# Tuning a minibinder against a BIG2 domain-containing protein

A histidine on one of the target's helices was the landmark of this site, with two cysteines nearby and a loop carrying acidic and aromatic side chains further along. The target was a BIG2 domain-containing protein from Enterobacterales, and the binder was a helical minibinder of 90 residues.

Target sequence: MPEQKMKITEEAFSDFTGHMCRAGFTNSISNEPLSERQQNHLAACFRAIPFTQSVTITPTAPSVLVGKTVQLSAGITMSKSADSFTWTSDNDRVATVSGTGLVTGVTPGKVKITATDKQTQLPLRRGNRSSCVLMYNRQMQPIKKSPGLPKIATKRLLTRTVT

Starting binder: DKKLKKKVKFNGGAFGFLPDDKFDGMIEEIKEIMEMIRKLKKKSSDVENDPRYNKILNKFKEISNIKDEKDIKKRLKEIKKDLKEFEKDN

Folding the sequences together gives this model.
């Protein structure tokens, strides 16, 4: 069993902060990745699952017309604090993104916009939490095609309902 | 190596101060307490709103602040007794 953070899934422990089963927890999530032995101790007593934080981006199927803007928002599952994100575009010639997630369409095409969590309030081991949204708009409004739900080309995390 | 026997780095809390063999002796008590909690939840979906139940649950969560093995075992026994009495009364 790999070392990983664990979340206690018992409703009675949903906000638990403290120590239990030789591990420390904050809001039912272990403070550190747990060893195999620690995971076995926890599983003997509690229902628990591997904890993976995920970044979500809304809207899940964004599009923008050339010269117009669309605002993206990002969040982290299981986080109660104000989240802070960096935003990047993989092709500024197609669309740019501001530090607040405001996307501006430049030319028609597909572009991947990535939100990466810079939150440091919880101990995050290894791997930034990030999510990507594929932006697409090649046509002006007169055609009235549903732009379709663009596929999100991401290597990290998909949190959308599109297929 | 030879000094590693005195290494006391555990998981950073009350339960983390205990060696593995001492903690293993508590697993059954913790498991039984959790089984009682799950049973109570199954009997009544509103048990989470009961102040008496929540007092018992908070006692259980506060075990994280107890450093002495004997005191932890006493508290687990008390919690188990309190849960049995709560179940009998409800």
């Amino acid at each position: 069993m790999p070392e990983q953070k664990m979340k206690i899934t018992e409703e009675a422990f949903s906000d638990f902060t403290g120590h239990m089963c030789r591990a420390g927890f904050t809001n039912s999530i272990s403070n550190e990745p747990l060893s195999e032995r620690q995971q076995n101790h926890l599983a003997a007593c509690f229902r628990a699952i591997p904890f993976t934080q995920s970044v979500t981006i809304t809207p899940t199927a964004p599009s923008v017309l050339v010269g117009k803007t669309v605002q993206l928002s990002a969040g982290i599952t299981m986080s109660k604090s104000a989240d802070s994100f960096t935003w990047t575009s993989d092709n500024d010639r197609v669309a740019t993104v501001s530090g607040t997630g405001l996307v501006t369409g430049v030319t028609p095409g597909k572009v991947k916009i990535t939100a990466t969590d810079k939150q440091t309030q919880l101990p995050l081991r290894r791997g930034n939490r990030s999510s990507c949204v594929l932006m697409y708009n090649r046509q002006m409004q007169p055609i009235k095609k549903s732009p379709g739900l663009p596929k999100i080309a991401t290597k990290r995390l998909l949190t959308r309902t599109v297929t | 190596d030879k000094k590693l026997k005195k290494k006391v780095k555990f998981n950073g809390g009350a339960f983390g101060f205990l060696p593995d063999d001492k903690f293993d002796g508590m697993i059954e008590e913790i498991k039984e307490i959790m089984e009682m909690i799950r049973k109570l939840k199954k009997k009544s979906s509103d048990v989470e709103n009961d102040p008496r139940y929540n007092k018992i649950l908070n006692k259980f969560k506060e075990i994280s602040n107890i450093k002495d093995e004997k005191d932890i075992k006493k508290r687990l026994k008390e919690i188990k007794k309190d849960l049995k009495e709560f179940e009998k009364d409800n």

All structures here were computed, so every effect on binding is a prediction and none was measured. Names such as H41, the landmark histidine, always mean target residues, while binder residues are given by position. Each round applied three mutations to the running best, initially the starting binder.

## The H19 to R22 stretch and the helix 2 face

Round 1 changed F to L at position 15, P to A at position 19 and S to K at position 64. The phenylalanine had rested on M20 and R22, the proline had grazed R22, and the serine had sat against G18 and H19. This variant's interface was predicted to bind far worse. No reliable pose emerged, leaving the cause open, though a long lysine may have fitted poorly where a small serine had been.

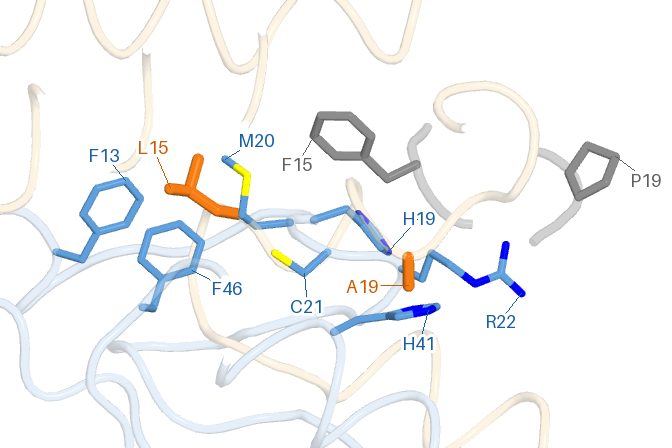
F to L at position 15 and P to A at position 19, laid onto the earlier pose near M20 and R22, with old side chains gray, new ones orange and target residues blue. Only one of the repeated predictions is pictured each time, with dashes for its possible hydrogen bonds; some don't hold up in repeat predictions, and the text doesn't count them.

Round 2 changed F to Y at position 23, I to V at position 37 and E to L at position 48. The phenylalanine had contacted C21, R22 and H41, the isoleucine had brushed A12, and the glutamate had lain near the similarly charged E11. This binder was predicted to engage the target more tightly and became the running best.

The tyrosine kept the ring's contacts and added a hydrogen bond to the C21 backbone. The leucine settled against E11 and A12, while the valine still only brushed A12. Both the added bond and the replacement of charge repulsion with packing were plausible contributors.

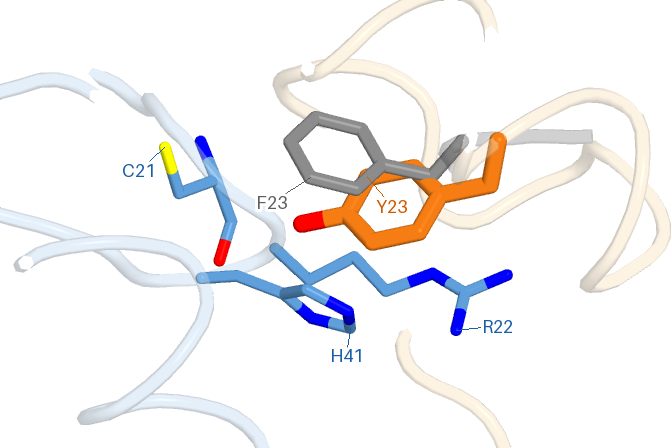
F to Y at position 23, beside C21, R22 and H41.

Round 3 changed A to G at position 14, K to Q at position 41 and N to D at position 65. Only the lysine had held a steady contact, lying along E11 in a salt bridge. With these introduced, the modelled binder became neither tighter nor weaker, and the running best stayed. The glycine formed a backbone hydrogen bond with R22, the glutamine merely skimmed E11 and A12, and the aspartate touched nothing consistently. Either gain and loss cancelled, or neither mattered much.

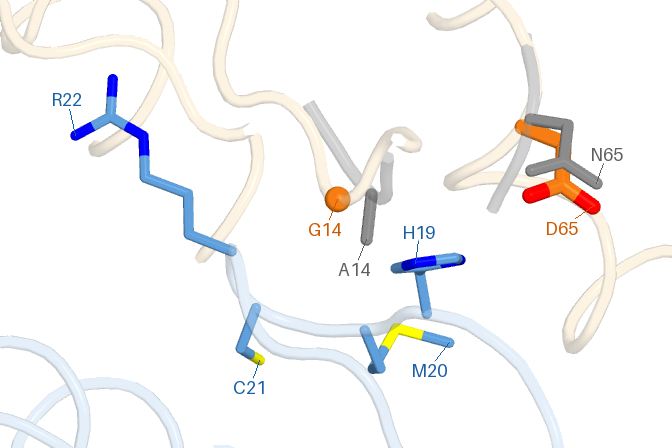
A to G at position 14 and N to D at position 65, with H19, M20, C21 and R22.

## Around H41, C45 and F13

Round 4 changed D to Y at position 24, I to A at position 27 and F to A at position 60. The aspartate had bonded to R37 and H41, the isoleucine had covered C21, H41 and C45, and the phenylalanine had leaned on F13. The set was a large predicted loss for binding. The binder took a different pose, with none of the new residues in steady contact. The alanines were probably too short to fill the vacated hydrophobic space.

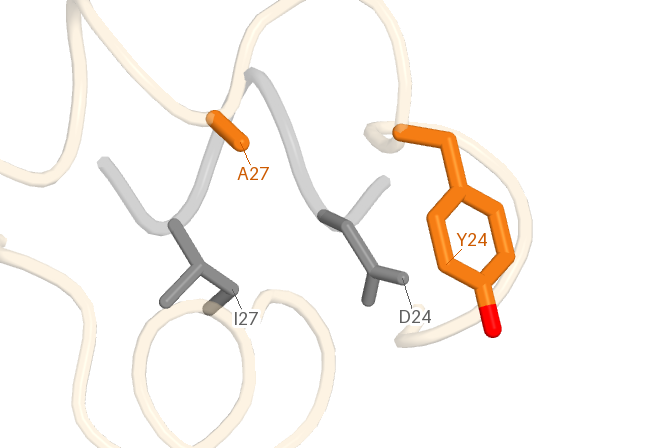
I to A at position 27 and D to Y at position 24, with the old binder laid onto the new pose and no target residue near enough to draw.

Round 5 changed I to Y at position 27, L to F at position 48 and F to Y at position 60. These had contacted the C21, H41 and C45 patch, the E11 and A12 pair, and F13, respectively. Swapped into the running best, the mutations severely impaired predicted binding, and no dependable pose was found. Every replacement was larger, so crowding was a reasonable guess.

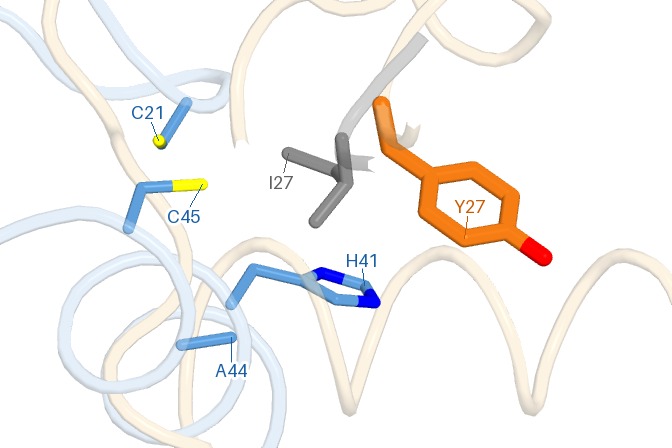
I to Y at position 27, laid onto the earlier pose among C21, H41, A44 and C45.

Round 6 changed Y to M at position 23, I to L at position 30 and F to M at position 60. The tyrosine had bonded to the C21 backbone amid its ring contacts, the isoleucine had reached M20, C45 and F46, and the phenylalanine had met F13. Predicted binding deteriorated. Both methionines preserved the packing partners, but the hydrogen bond vanished and the leucine reached only C45. Hydrophobicity alone seemed insufficient without the right shape or polar group.

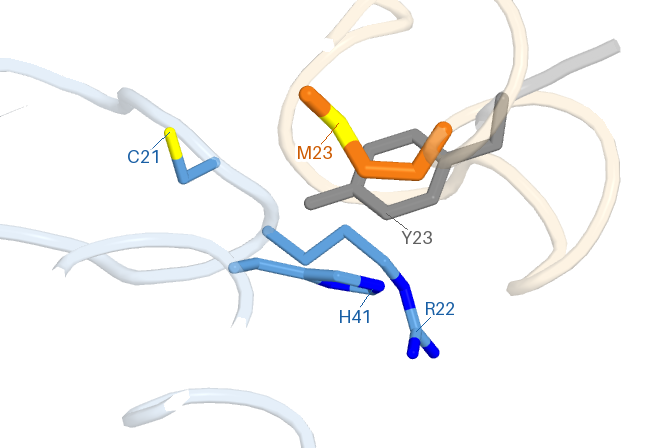
Y to M at position 23, next to C21, R22 and H41.

## The acidic loop and the charged rim

Round 7 changed G to S at position 13, M to A at position 34 and K to I at position 41. The glycine had grazed H19, the methionine had spanned E10, F13, C45 and F46, and the lysine had paired with E11. The variant's modelled interface bound far worse. The pose shifted, the serine just brushed C21, and the other two lost steady contact. Since the E11 salt bridge had gone in round 3 without net harm, shortening the methionine was a likelier culprit, although the serine could not be excluded.

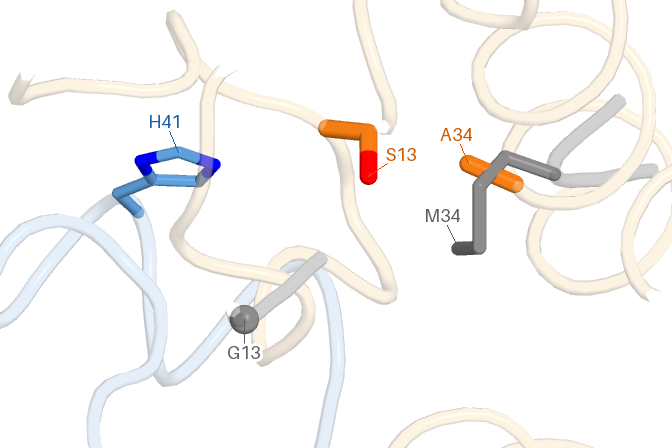
M to A at position 34 and G to S at position 13, with the old binder laid onto the new pose near H41.

Round 8 changed F to R at position 15, D to E at position 24 and R to E at position 38. The phenylalanine had skimmed R22, and the aspartate had held R37 and H41. The arginine, though close to R47, had formed a salt bridge with E10 and a hydrogen bond to the C45 backbone. This binder was expected to engage the target far less tightly.

In a new pose, the arginine at position 15 pressed against R22, position 24 lost its partners, and position 38 only grazed A44. Introducing like charges at spots facing R22 and E10 probably disfavored the original arrangement.

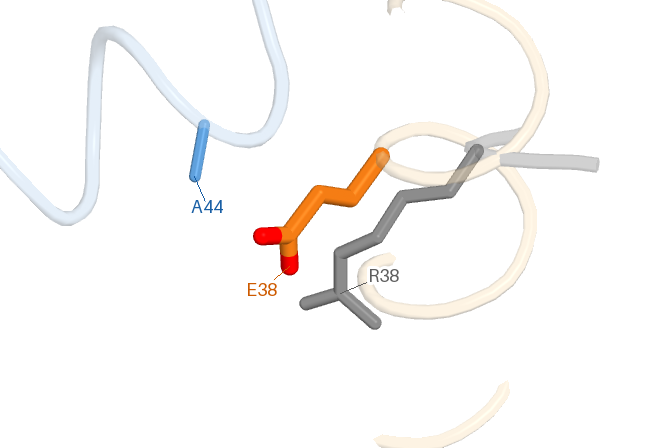
R to E at position 38, with the old binder laid onto the new pose near A44.

Round 9 changed K to N at position 6, Y to K at position 23 and D to S at position 24. The lysine had no steady partner, the tyrosine had nestled among C21, R22 and H41, and the aspartate had bonded to R37 and H41. Once these were in, the binder became much weaker in the prediction. It docked differently, with all three positions out of steady contact. Trading a ring for a positive charge beside R22 was a plausible cause.

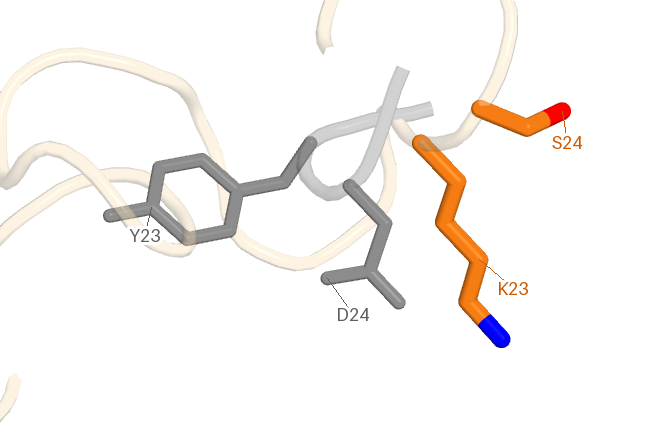
Y to K at position 23 and D to S at position 24, with the old binder laid onto the new pose and no target residue within drawing range.

Round 10 changed K to I at position 9, P to Q at position 19 and K to R at position 61. Position 9 had no steady contact, the proline had brushed R22, and position 61 had bonded to the A12 backbone while lying across F13 and F16. The combination was a large computed loss for binding. Yet all three positions kept their previous contact patterns. Elsewhere, position 24 lost R37 and H41, and position 34 lost C45, but the contacts did not clearly explain so large a drop.

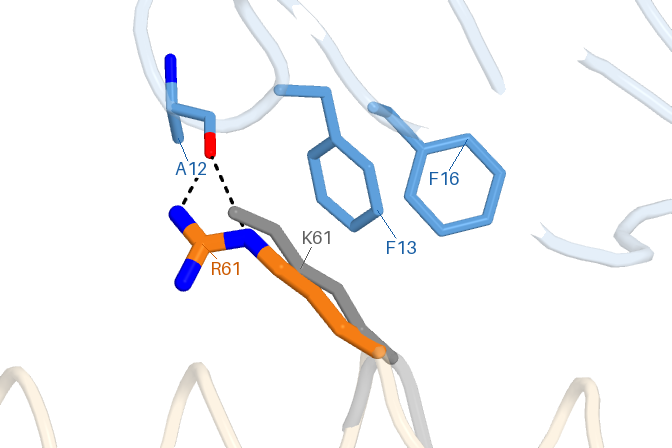
K to R at position 61, against A12, F13 and F16.

## Along the target's H41 helix

Round 11 changed D to L at position 24, I to L at position 27 and I to V at position 30. The aspartate had bonded to R37 and H41, position 27 had covered C21, H41 and C45, and position 30 had touched M20, C45 and F46. Swapped in, these mutations boosted predicted binding, giving a new running best.

The leucine at position 24 rested on H41, the one at position 27 kept the same partners, and the valine retained C45 and F46. The tyrosine at position 23 gained a hydrogen bond to H41, position 61 gained a salt bridge with D15, and position 64 regained contact with G18. The aspartate's polar bonds were evidently replaceable, perhaps because leucine packed against the histidine while the tyrosine took over the hydrogen bonding. No single mutation could be credited.

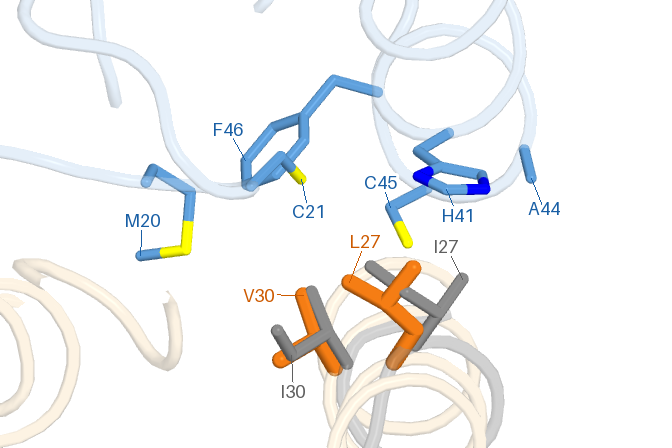
I to L at position 27 and I to V at position 30, facing M20, C21, H41, C45 and F46.

Round 12 changed V to Y at position 8, K to R at position 31 and L to F at position 76. Only the lysine had reached the target, grazing A44 and C45. Predicted binding remained comparable, and the mutations were not kept. The arginine lay against C45 and both aromatics stayed off the interface. Position 30 picked up M20 while position 41 lost its packing against E11, apparently an even trade.

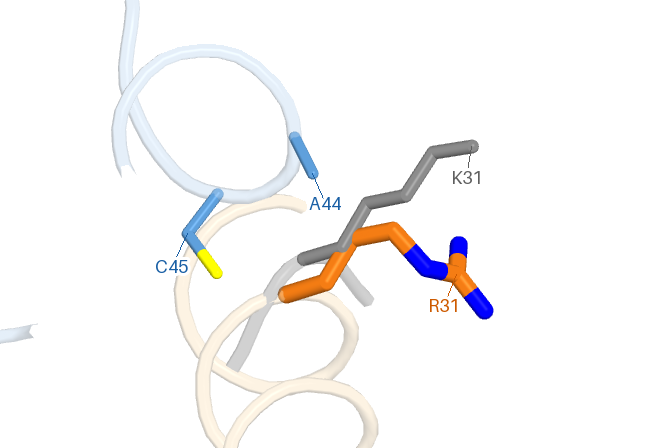
K to R at position 31, near A44 and C45.

Round 13 changed K to R at position 31, M to F at position 34 and V to A at position 37. The lysine had skimmed A44 and C45, the methionine had bridged E10, F13, C45 and F46, and the valine had brushed A12. This variant's interface was modelled to bind far worse.

The pose changed, leaving the phenylalanine with only C45, the alanine grazing A44 and C45, and the arginine without a steady partner. That arginine had been tolerated in round 12, so suspicion fell mainly on position 34, where a rigid ring probably could not follow methionine's flexible path.

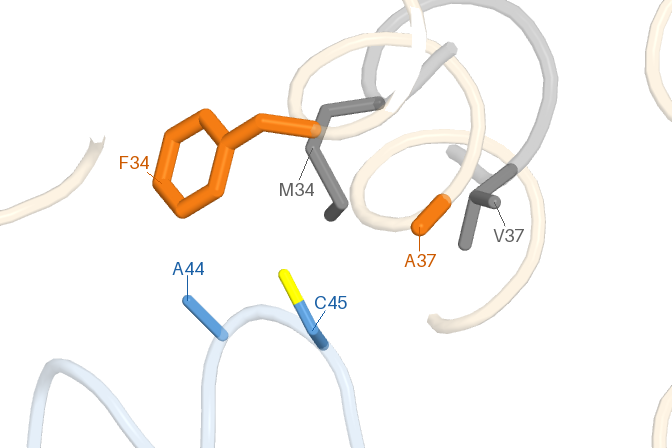
M to F at position 34 and V to A at position 37, with the old binder laid onto the new pose near A44 and C45.

## E10 through H19 and their neighbors

Round 14 changed K to R at position 9, F to M at position 10 and R to Y at position 38. The first two had no steady target contact, whereas the arginine had linked E10 to the C45 backbone. The resulting binder was predicted to engage far less tightly, and it had no trustworthy pose. Tyrosine could not supply the salt bridge, though replacing the phenylalanine might also have disturbed the binder's fold.

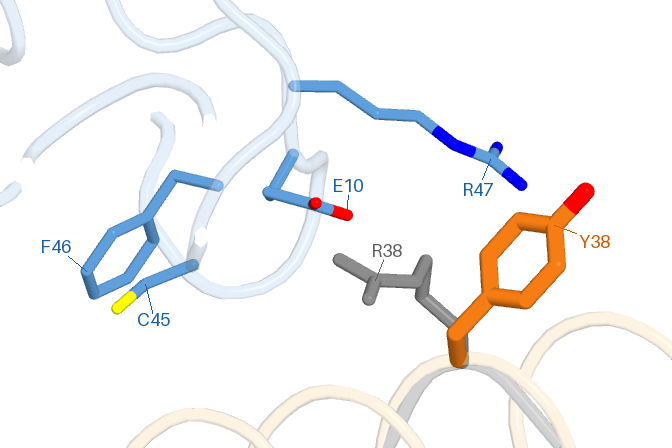
R to Y at position 38, laid onto the earlier pose beside E10, C45, F46 and R47.

Round 15 changed K to N at position 9, Y to N at position 23 and K to I at position 61. Position 9 had no steady partner, and the tyrosine had bonded to C21 and H41. Position 61 had crossed F13 and F16, bonding to the A12 backbone and D15. With these mutations, the modelled binder became much weaker and could not be placed reliably. Asparagine presumably lacked the ring's reach and surface, while isoleucine had no charged tip.

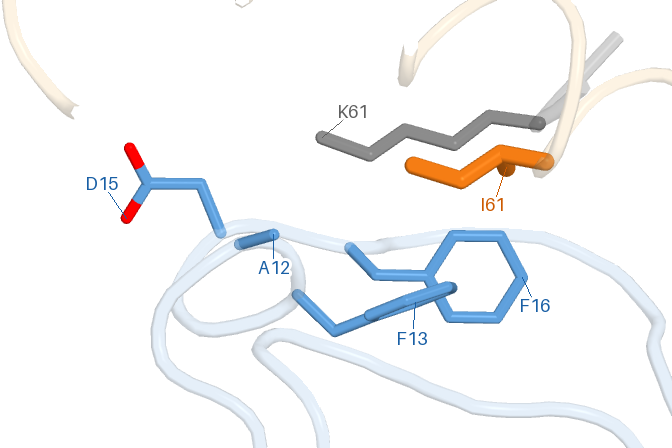
K to I at position 61, with A12, F13, D15 and F16.

Round 16 changed Y to Q at position 23, K to Y at position 31 and K to E at position 61. The tyrosine had sat among C21, R22 and H41, position 31 had grazed A44 and C45, and position 61 had engaged A12, F13, D15 and F16. This was a large predicted loss for binding, without a credible pose. Glutamate would likely have repelled D15, and the ring at position 23 was again missing.

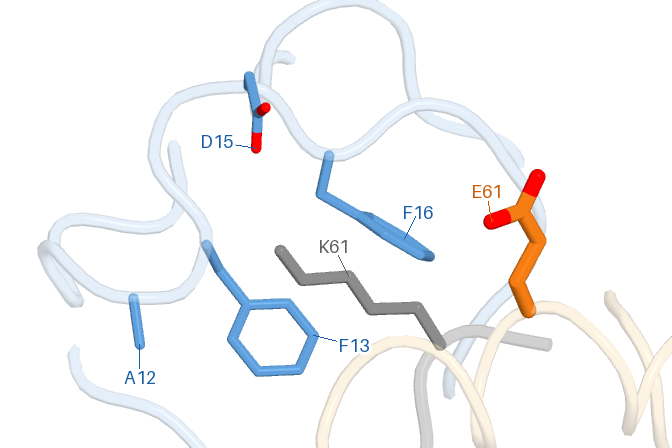
K to E at position 61, laid onto the earlier pose by A12, F13, D15 and F16.

Round 17 changed P to F at position 19, L to I at position 48 and S to A at position 64. The proline had skimmed R22, the leucine had covered E11 and A12, and the serine had touched G18 and H19, bonding to the latter's backbone. Swapped in, the set greatly impaired computed binding.

The pose shifted, putting the phenylalanine on C21 and H41, the isoleucine on E11 alone and the alanine on F16. Position 14 lost its hold on H19, M20 and R22. The new ring may have competed for the patch used by positions 23 and 27, displacing the binder's loop.

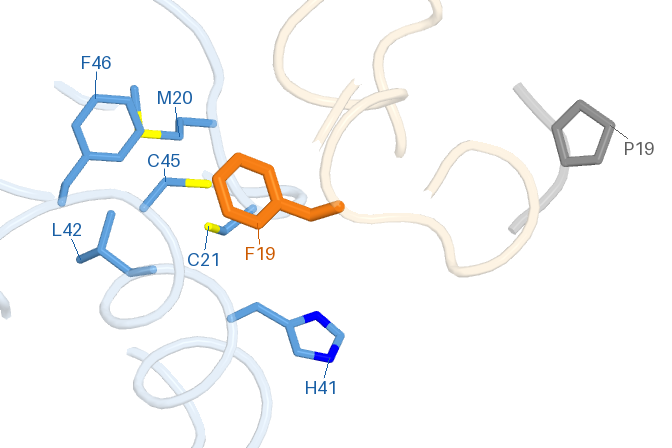
P to F at position 19, with the old binder laid onto the new pose near M20, C21, H41, C45 and F46.

Round 18 changed K to F at position 9, R to K at position 38 and I to L at position 63. Only the arginine had made steady contacts, chiefly with E10 and the C45 backbone. Predicted binding deteriorated sharply. In a different pose, the lysine paired with E11 and touched A12, the phenylalanine met G18, and the leucine remained without a partner. Positive charge alone may not have replaced arginine's forked tip, which can bond to separate partners at once.

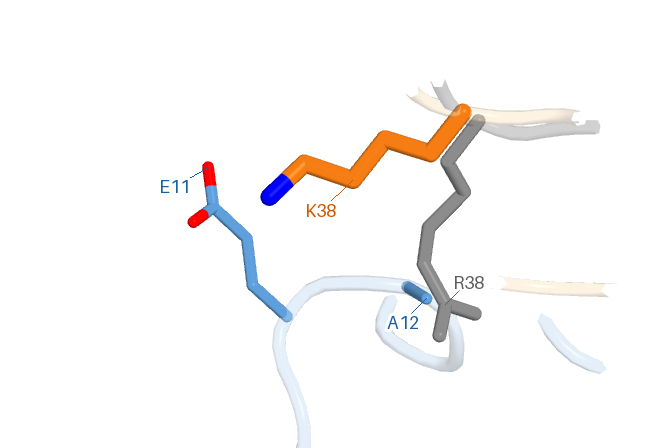
R to K at position 38, with the old binder laid onto the new pose near E11 and A12.

## The whole interface

The best design overall came from round 11 and carried the mutations of rounds 2 and 11. It was predicted to bind better than the starting binder, with a confidently modelled interface.

Final binder: DKKLKKKVKFNGGAFGFLPDDKYLGMLEEVKEIMEMVRKLKKKSSDVLNDPRYNKILNKFKEISNIKDEKDIKKRLKEIKKDLKEFEKDN

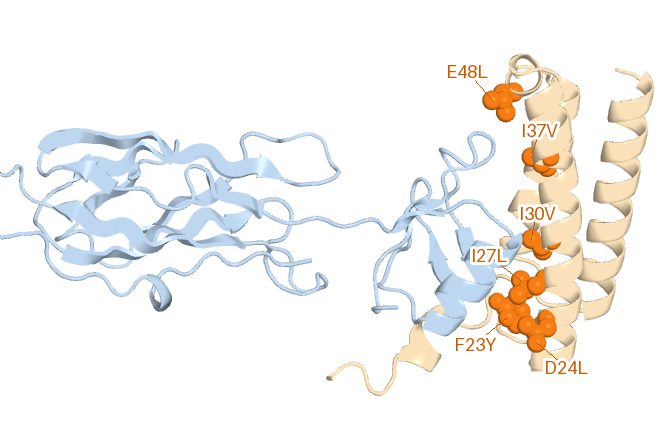
The final complex, with the target pale blue, the binder pale orange and side chains that differ from the start as orange spheres.

Because mutations always came in groups, the preferences at individual positions remained inferences. The predictions favored a largely hydrophobic face on binder helix 2: tyrosine at position 23 bonding to C21 and H41, leucines at positions 24 and 27 against H41, valine at position 30 on C45 and F46, and flexible methionine at position 34 reaching across to F13. Leucine at position 48 and phenylalanine at position 60 extended that packing along the target's loop.

Around this core, the favored design had aspartate at position 20 for R22 and R37, arginine at position 38 for E10, lysine at position 61 for D15, and a small serine at position 64 beside H19. The predictions argued against placing like charges next to E10, E11, D15 or R22, dropping the ring at position 23, replacing proline at position 19, and putting either alanine or an aromatic at positions 27 and 34.